User: The target is a BrnT family toxin from Pseudomonadota: MKAAFDLILDDGSGVLPFEWDTNKDLENQKKHGISFEDAAEIFQNETLTAEDESSVGELREVSIGRLGPDGNAPLILCVVHTDRGGAYRLISARKATSHERSNFDVYFKKTYH

The starting nanobody is: QVQLQESGGGLVQPGGSLRLSCAASGFTFSRSAMYWVRQAPEKGLEWVSTIGSRGTLTYYKDSVKGRFTVSRDNAKNTLYLQMNSLKPEDAAQYYCAKEKNLLNGRPRNGLSDYYRGQGTQVTVSS

Structure prediction before any mutation:
Amino acid sequence: MKAAFDLILDDGSGVLPFEWDTNKDLENQKKHGISFEDAAEIFQNETLTAEDESSVGELREVSIGRLGPDGNAPLILCVVHTDRGGAYRLISARKATSHERSNFDVYFKKTYH
Amino acid sequence: QVQLQESGGGLVQPGGSLRLSCAASGFTFSRSAMYWVRQAPEKGLEWVSTIGSRGTLTYYKDSVKGRFTVSRDNAKNTLYLQMNSLKPEDAAQYYCAKEKNLLNGRPRNGLSDYYRGQGTQVTVSS
């Protein structure tokens, strides 16, 4: 059960293409309260991305990014994904831990006082 | 075209309550995260609350947590903010907001990165 979701860019420049398993999305909402539609929104902003697995199997990436306004305490999500034909295939999404938020803040706000 | 219209503001005493509403049209409301922001005369735009597209993800600025409750009714395309135990420092113009879908939003600051309505004024007087 595969869903496709295009995040349509408001300036007319195109879309960010996403896909996911519908059951995984429902499970993620149940476990974490986060839909994959909401998770997809972080990819229009800066993300801190690293490889999730170093095995010889499927490469997965973990992206940490902001959902919503950049502010004093923005909501930061941690999204596991892989590439499927140029689309982001979303696997899981949760709130970032305090450690992951700290790493995100340091990386993007290195002039932070 | 995205349209947002806030209502429900007014004058209340400290400790009082207000419920703000935001009517949304021109986009698929049920597929979009939504935000409440506010602007006080001596401060810039301040994020207040976030709600995910399904209404289960909620997140609040520390100073309003426990007093404010964000909610949405996707069948009515309406966003709400229940404000209890209001303080003088909560007085502001309140806006509901939807983030513009742009790749080049770095840094994202100010109102130009968000759709918002005209706002609704909340005044807290002793």
């Amino acid at each position: 059960m595969k869903a496709a979701f295009d995040l349509i860019l408001d300036d007319g420049s195109g879309v960010l293409p996403f896909e996911w398993d519908t059951n995984k999305d429902l499970e993620n909402q149940k476990k974490h309260g986060i839909s994959f539609e909401d998770a997809a929104e972080i990819f229009q902003n800066e993300t801190l991305t690293a490889e999730d697995e170093s095995s010889v199997g499927e490469l997965r990436e973990v992206s940490i990014g902001r959902l919503g306004p950049d502010g004093n305490a923005p909501l930061i999500l941690c999204v596991v994904h892989t590439d499927r034909g140029g689309a982001y295939r979303l696997i899981s999404a949760r709130k970032a831990t305090s450690h992951e938020r700290s790493n995100f803040d340091v990386y993007f706000k290195k002039t932070y006082h | 075209q995205v349209q947002l219209q806030e209502s429900g503001g007014g004058l209340v005493q400290p400790g009082g309550s207000l419920r703000l509403s935001c009517a949304a049209s021109g986009f698929t409301f049920s597929r979009s995260a939504m935000y409440w922001v506010r602007q006080a005369p001596e401060k810039g735009l301040e994020w207040v609350s976030t709600i995910g597209s399904r209404g289960t993800l909620t997140y609040y600025k520390d100073s309003v947590k426990g007093r404010f409750t964000v909610s949405r009714d996707n069948a009515k395309n309406t966003l709400y903010l229940q404000m209890n135990s209001l303080k003088p420092e909560d007085a502001a113009q309140y806006y509901c907001a939807k983030e513009k879908n742009l790749l080049n939003g770095r840094p994202r600051n100010g109102l130009s990165d968000y759709y918002r309505g005209q706002g609704t004024q909340v005044t807290v007087s002793s």

Every structure and effect on binding here comes from computation rather than experiment.

Give a verdict on the binder swap R54K: tighter, looser, or the same binding?

Model: About the same, by prediction. In CDR2, lysine keeps arginine's salt bridge to target E37 and its contact with S35, losing only the contact with Q29. Either positive side chain seems to serve, and the starting design remains the incumbent.

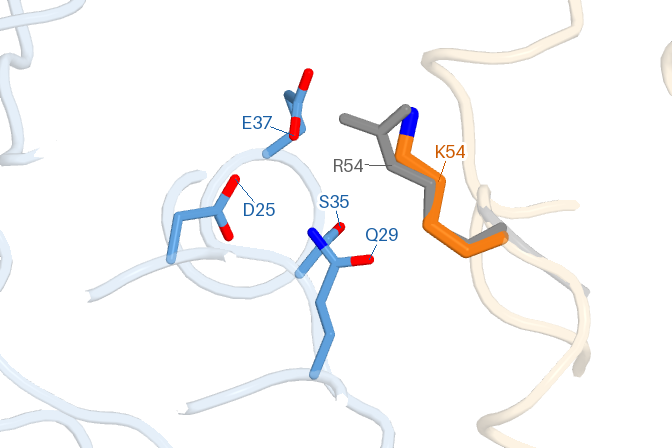
R54K near target D25, Q29, S35 and E37, with the old side chain gray, the new one orange and target residues blue. These views use one predicted model apiece and draw its polar contacts as dashes; a bond that most other predictions lack is treated as absent in the text.

User: Is S53G+K100R harmful or helpful to the complex?

Model: Very harmful in the model, which finds no reliable pose. Glycine removes the hydroxyl with which binder S53 hydrogen-bonds to target S35 and D38, whereas K100 only grazes the target. That makes S53G a suspect, though neither swap is isolated.

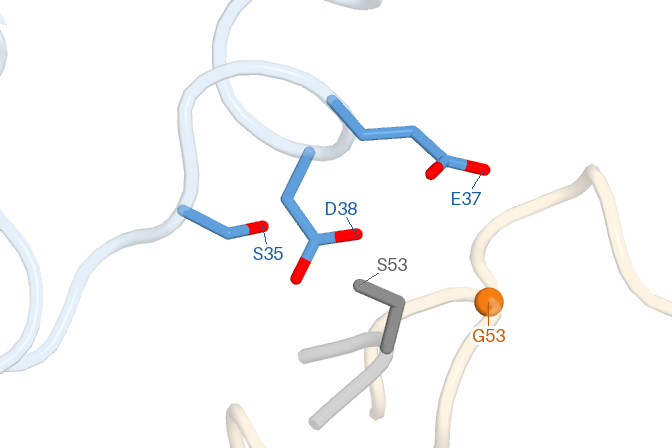
S53G beside target S35, E37 and D38.

User: Is binding impaired by P107R?

Model: Not at all; predicted binding is enhanced, and this design becomes the incumbent. The CDR3 proline has no lasting contact, while arginine lies against target Q44 and hydrogen-bonds to its side chain and backbone. Nearby, binder N104 gains contacts with target N45 and E46, and binder R106 forms a salt bridge with target D11. Replacing a rigid proline may let the loop settle closer.

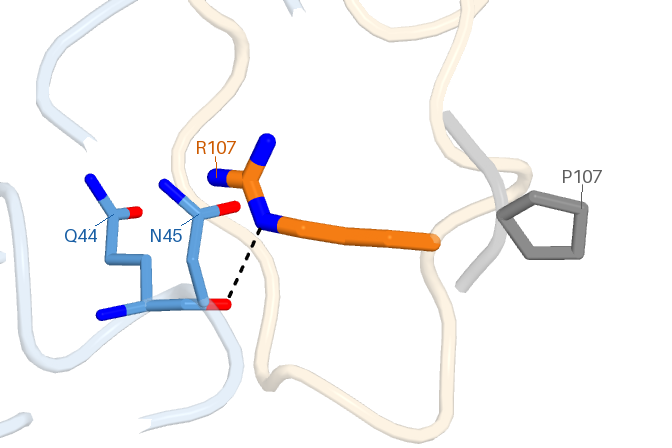
P107R near target Q44 and N45, with the old binder laid onto the new pose.

User: Does Y35W+R107N make binding tighter, looser, or the same?

Model: Far looser, as computed, with no dependable pose. Tryptophan may be too bulky where binder Y35 meets target G68 and P69, and asparagine may fall short of target Q44. Either could be responsible.

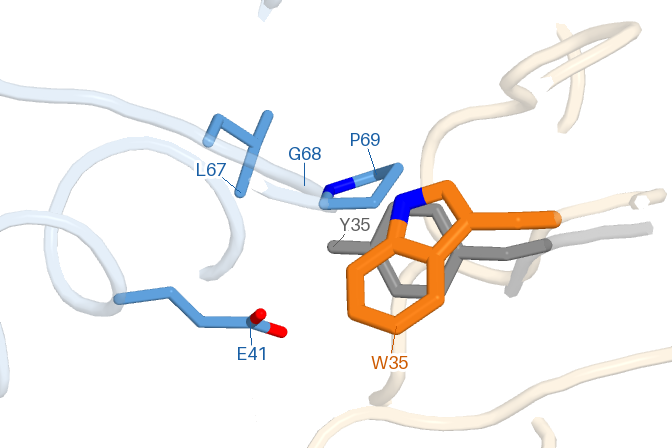
Y35W with target E41, L67, G68 and P69.

User: Is T56K harmful or helpful?

Model: Harmful, the prediction says. Binder T56 hydrogen-bonds to the backbone of target G33, while lysine merely rests against that residue. Losing the bond without a replacement may be the cost.

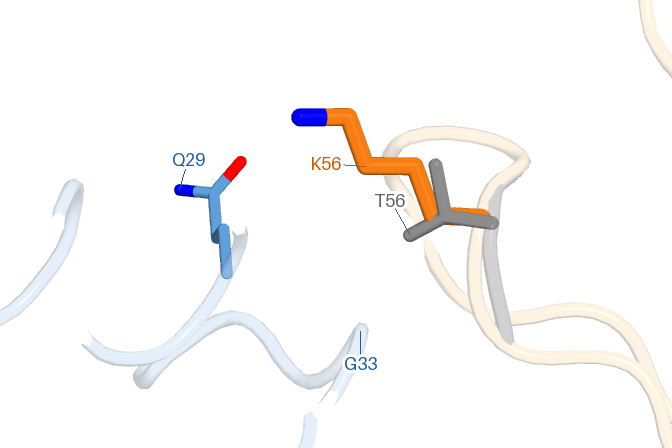
T56K beside target Q29 and G33.

User: Does R31K+N104G impair binding?

Model: Yes, modelled binding is severely impaired. In CDR1, lysine still touches target F5 and E37 but loses the salt bridge to E37. In CDR3, glycine gives up asparagine's hydrogen bonds to the backbones of target Q44 and E46, along with its packing against N45 and E46. This design cannot separate the two effects.

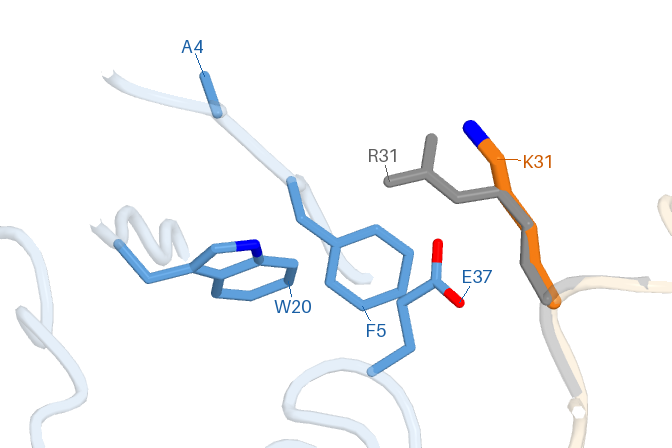
R31K among target A4, F5, W20 and E37.

User: What is the verdict on A33G+K100R: tighter, looser, or the same?

Model: Much looser by prediction, with no trustworthy pose. Binder A33 bonds to target E41 through its backbone, which glycine retains, so the contacts alone don't explain this. K100R has now appeared in two poor designs, but never by itself.

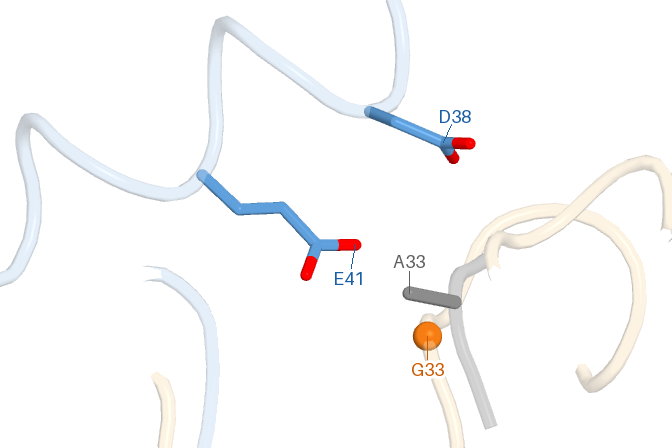
A33G next to target D38 and E41.

User: Does R31H harm or help the complex?

Model: Neither; it is predicted to be roughly neutral, so the incumbent stays. Histidine keeps the packing against target F5 and lets go of E37. That salt bridge thus looks dispensable, which casts suspicion on N104G in the earlier pair.

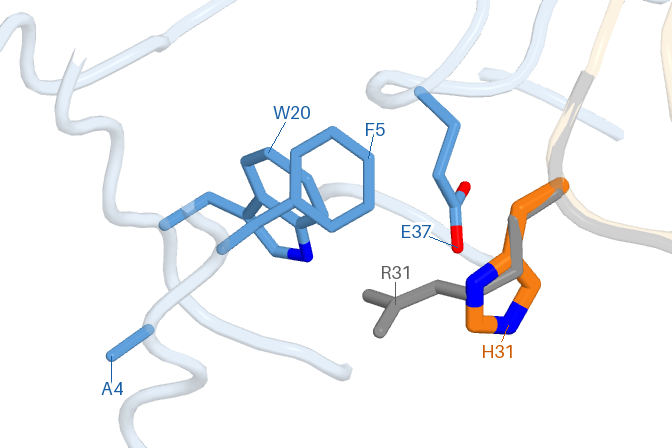
R31H with target A4, F5, W20 and E37.

User: Is binding impaired by N101G?

Model: Yes, heavily in the model, and the pose becomes uncertain. Binder N101 hydrogen-bonds to the backbone of target I8 and uses its own backbone to hold target D10. Glycine removes the side chain, and its flexibility may unsettle the remaining bonds.

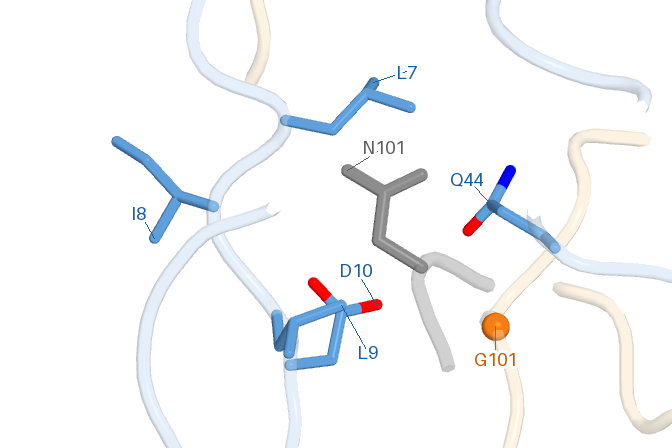
N101G laid onto the earlier design's pose, with target L7, I8, L9, D10 and Q44.

User: Tighter, looser, or the same with T50Y?

Model: Far looser is the prediction, without a credible pose. Binder T50 in CDR2 only brushes target L75, so there is little contact to lose. Perhaps a large aromatic ring has no room there.

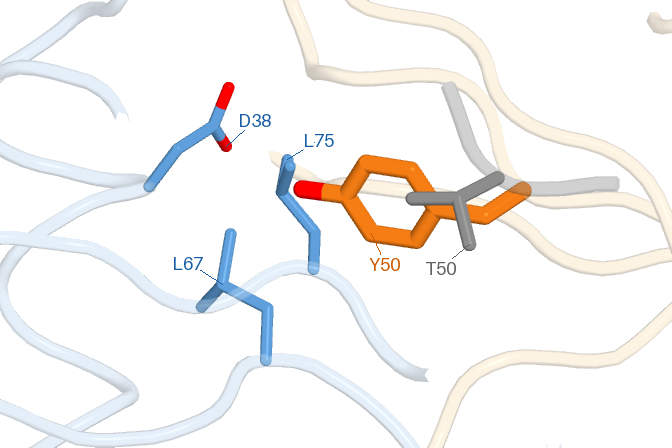
T50Y near target D38, L67 and L75.

User: Is L111I harmful or helpful?

Model: Harmful, as modelled. The CDR3 leucine leans on target P69, while isoleucine makes no consistent contact. Both are hydrophobic and equal in size, so shape probably matters: isoleucine branches closer to the backbone.

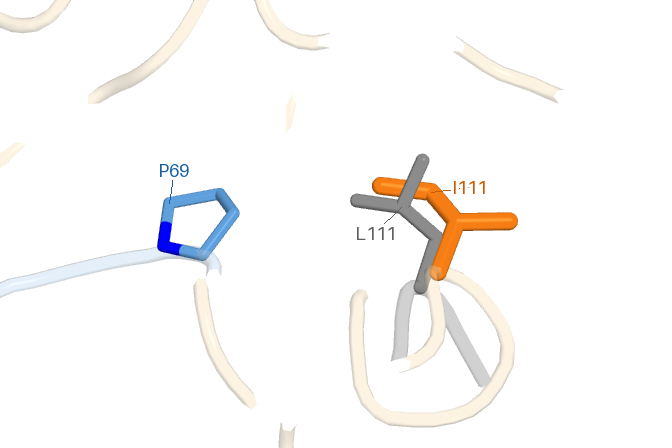
L111I beside target P69.

User: Does E99R impair binding?

Model: Yes, computed binding falls sharply, and no reliable pose emerges. Binder E99 sits near the similarly negative target E41, so reversing the charge looks attractive on paper. Arginine may simply be too long for this spot at the base of CDR3.

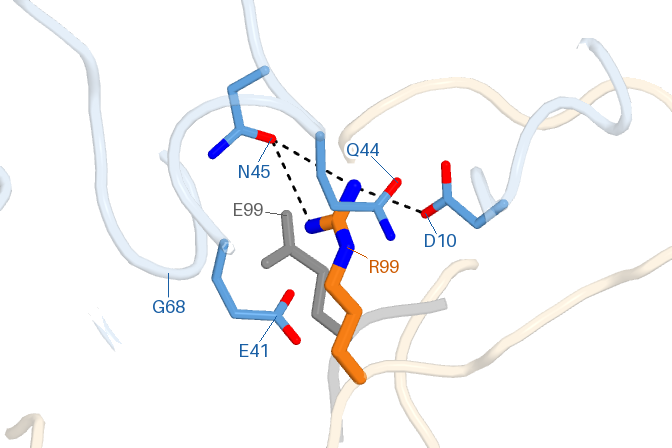
E99R among target D10, E41, Q44, N45 and G68.

User: Give a verdict on L102F: tighter, looser, or the same?

Model: Looser, by prediction. Phenylalanine keeps the backbone hydrogen bond to target Q44 and adds packing against D10 and D11. However, binder R106 loses its salt bridge to target D11, and binder R107 loses part of its hold on target Q44. The ring seems to gain contacts at its neighbours' expense.

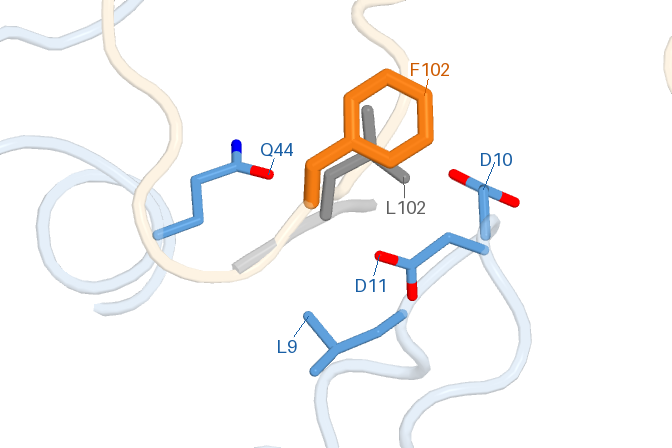
L102F with target L9, D10, D11 and Q44.

User: Is T56R harmful or helpful to the complex?

Model: Neither; it is computed to be about neutral, and the incumbent keeps T56. Arginine trades the hydrogen bond to the backbone of target G33 for one to the backbone of Q29. That compensation may explain why it fares better than lysine.

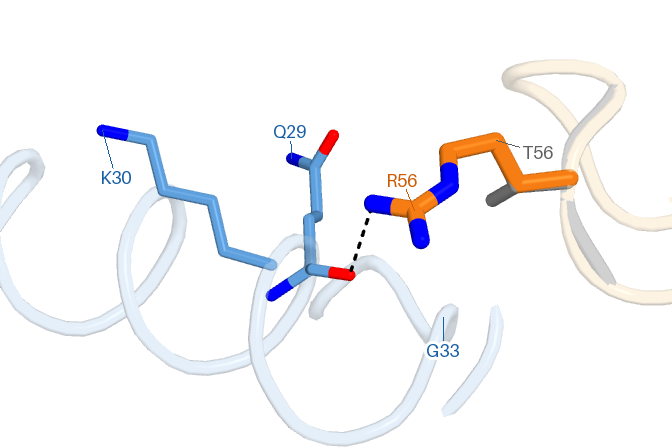
T56R near target Q29, K30 and G33.

User: Is binding impaired by R54K+L111W?

Model: No, predicted binding improves, and both swaps join P107R in the incumbent. Binder K54 keeps the salt bridge to target E37 and touches S35, while tryptophan takes over leucine's contact with target P69. R54K alone was neutral earlier, which hints that a broad ring against proline supplies the gain, but L111W is not tested separately.

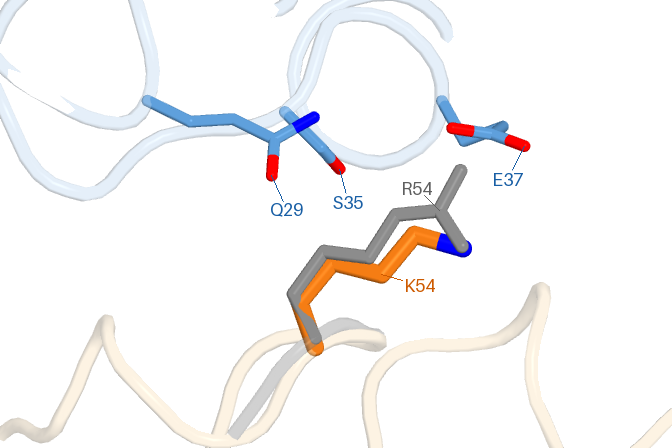
R54K beside target Q29, S35 and E37.

User: Is binding tighter, looser, or the same with W111K?

Model: Looser in the model. Lysine fails to hold target P69, and binder R107 and Y114 each lose a hydrogen bond to the target's backbone. A flexible, charged side chain seems a poor match for the nonpolar proline ring.

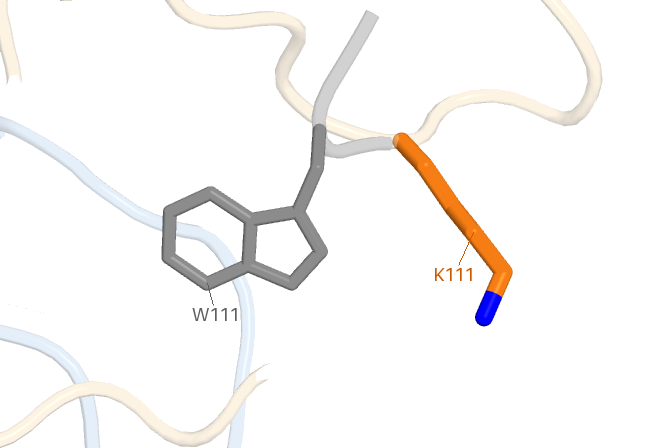
W111K, with the old binder laid onto the new pose and no target residue close enough to draw.

User: Does Y114M harm or help?

Model: It does great harm, as computed. Methionine still touches target P69 but lacks the hydroxyl that bonds to the backbone of G68. Binder framework residue W47 also loses contact with target P69. Nonpolar contact alone appears insufficient at this CDR3 position.

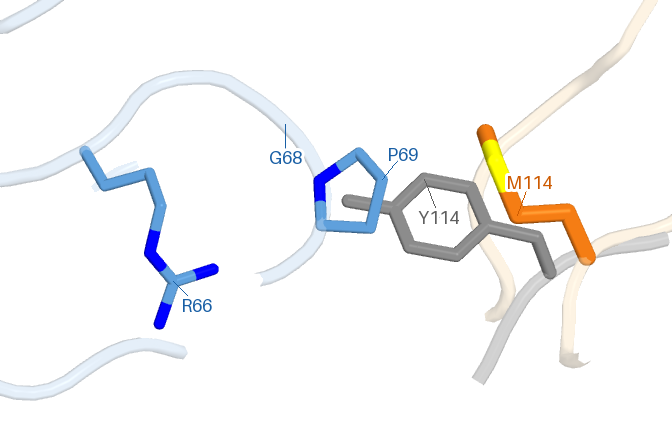
Y114M with target R66, G68 and P69.

User: Does L102V impair binding?

Model: Yes, the predicted loss is large. In the incumbent, leucine rests on target D11 and its backbone bonds to target Q44, whereas valine only skims L9 and Q44. With phenylalanine also unfavourable, the site seems to prefer leucine's length and shape.

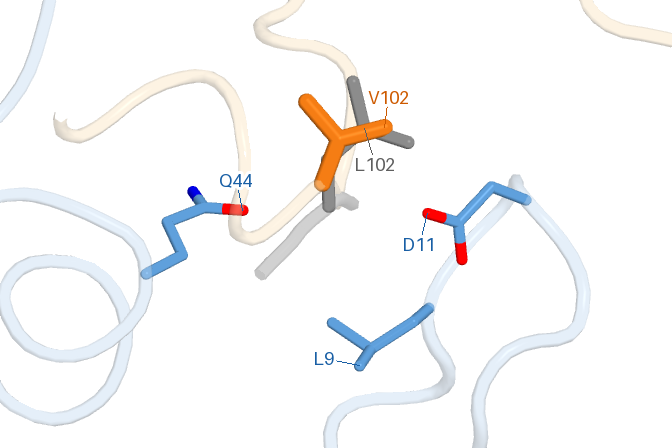
L102V near target L9, D11 and Q44.

User: Is E99L tighter, looser, or the same in binding?

Model: Tighter by prediction, making this design the incumbent. Leucine removes the negative charge near target E41 and nestles against E41 and Q44. Binder Y35 gains a hydrogen bond to target E41, although binder A33 and L57 lose their backbone bonds to target E41 and G33. A medium, neutral side chain probably relieves the repulsion without arginine's bulk.

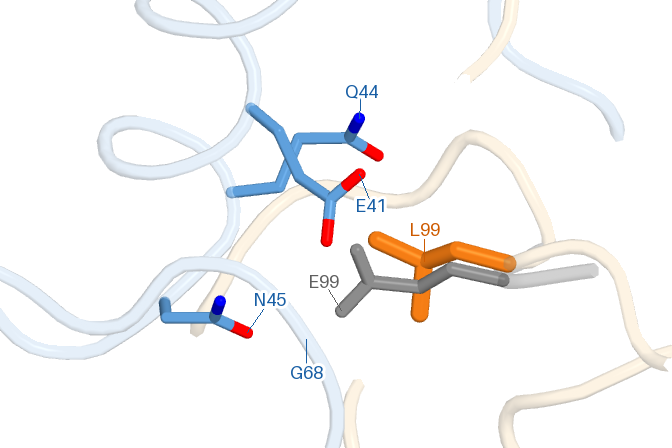
E99L among target E41, Q44, N45 and G68.

User: Which design is best overall?

Model: The one carrying R54K+E99L+P107R+L111W, which has a confidently modelled interface and is predicted to bind far better than the start: QVQLQESGGGLVQPGGSLRLSCAASGFTFSRSAMYWVRQAPEKGLEWVSTIGSKGTLTYYKDSVKGRFTVSRDNAKNTLYLQMNSLKPEDAAQYYCAKLKNLLNGRRRNGWSDYYRGQGTQVTVSS

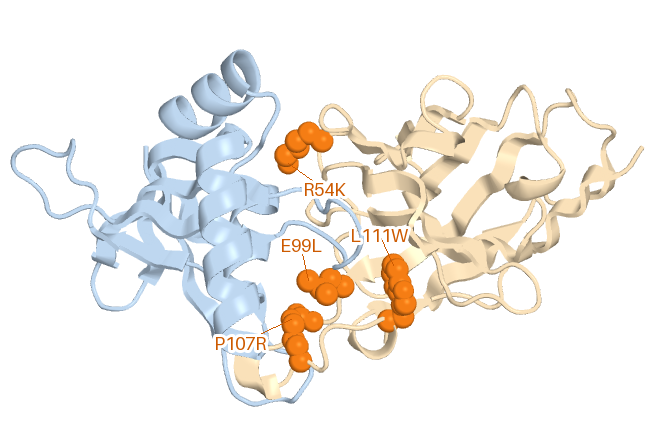
The whole final complex, with the target pale blue, the binder pale orange and the side chains changed from the start as orange spheres.

User: What does this target want from a binder?

Model: The predictions favor a CDR3 that grips two stretches of the target, I8 to D11 and Q44 to E46. On the binder, that means asparagines at 101 and 104 for hydrogen bonds, leucines at 102 and 103 for packing, and arginines at 106 and 107 to reach target D11 and Q44. Beside target E41, binder position 99 does best with neutral leucine.

Around target G68 and P69, they favor the binder's aromatic Y35, W47, W111 and Y114, with the tyrosine hydroxyls bonding to the target's backbone. In CDR2, a small hydroxyl at 53 suits target S35 and D38, and either lysine or arginine at 54 pairs with target E37. Binder positions 31 and 56 tolerate histidine and arginine, respectively.

They argue against glycine at binder position 101, tyrosine at 50, lysine at 56, arginine at 99, valine or phenylalanine at 102, methionine at 114, and side chains at 111 that lose touch with target P69.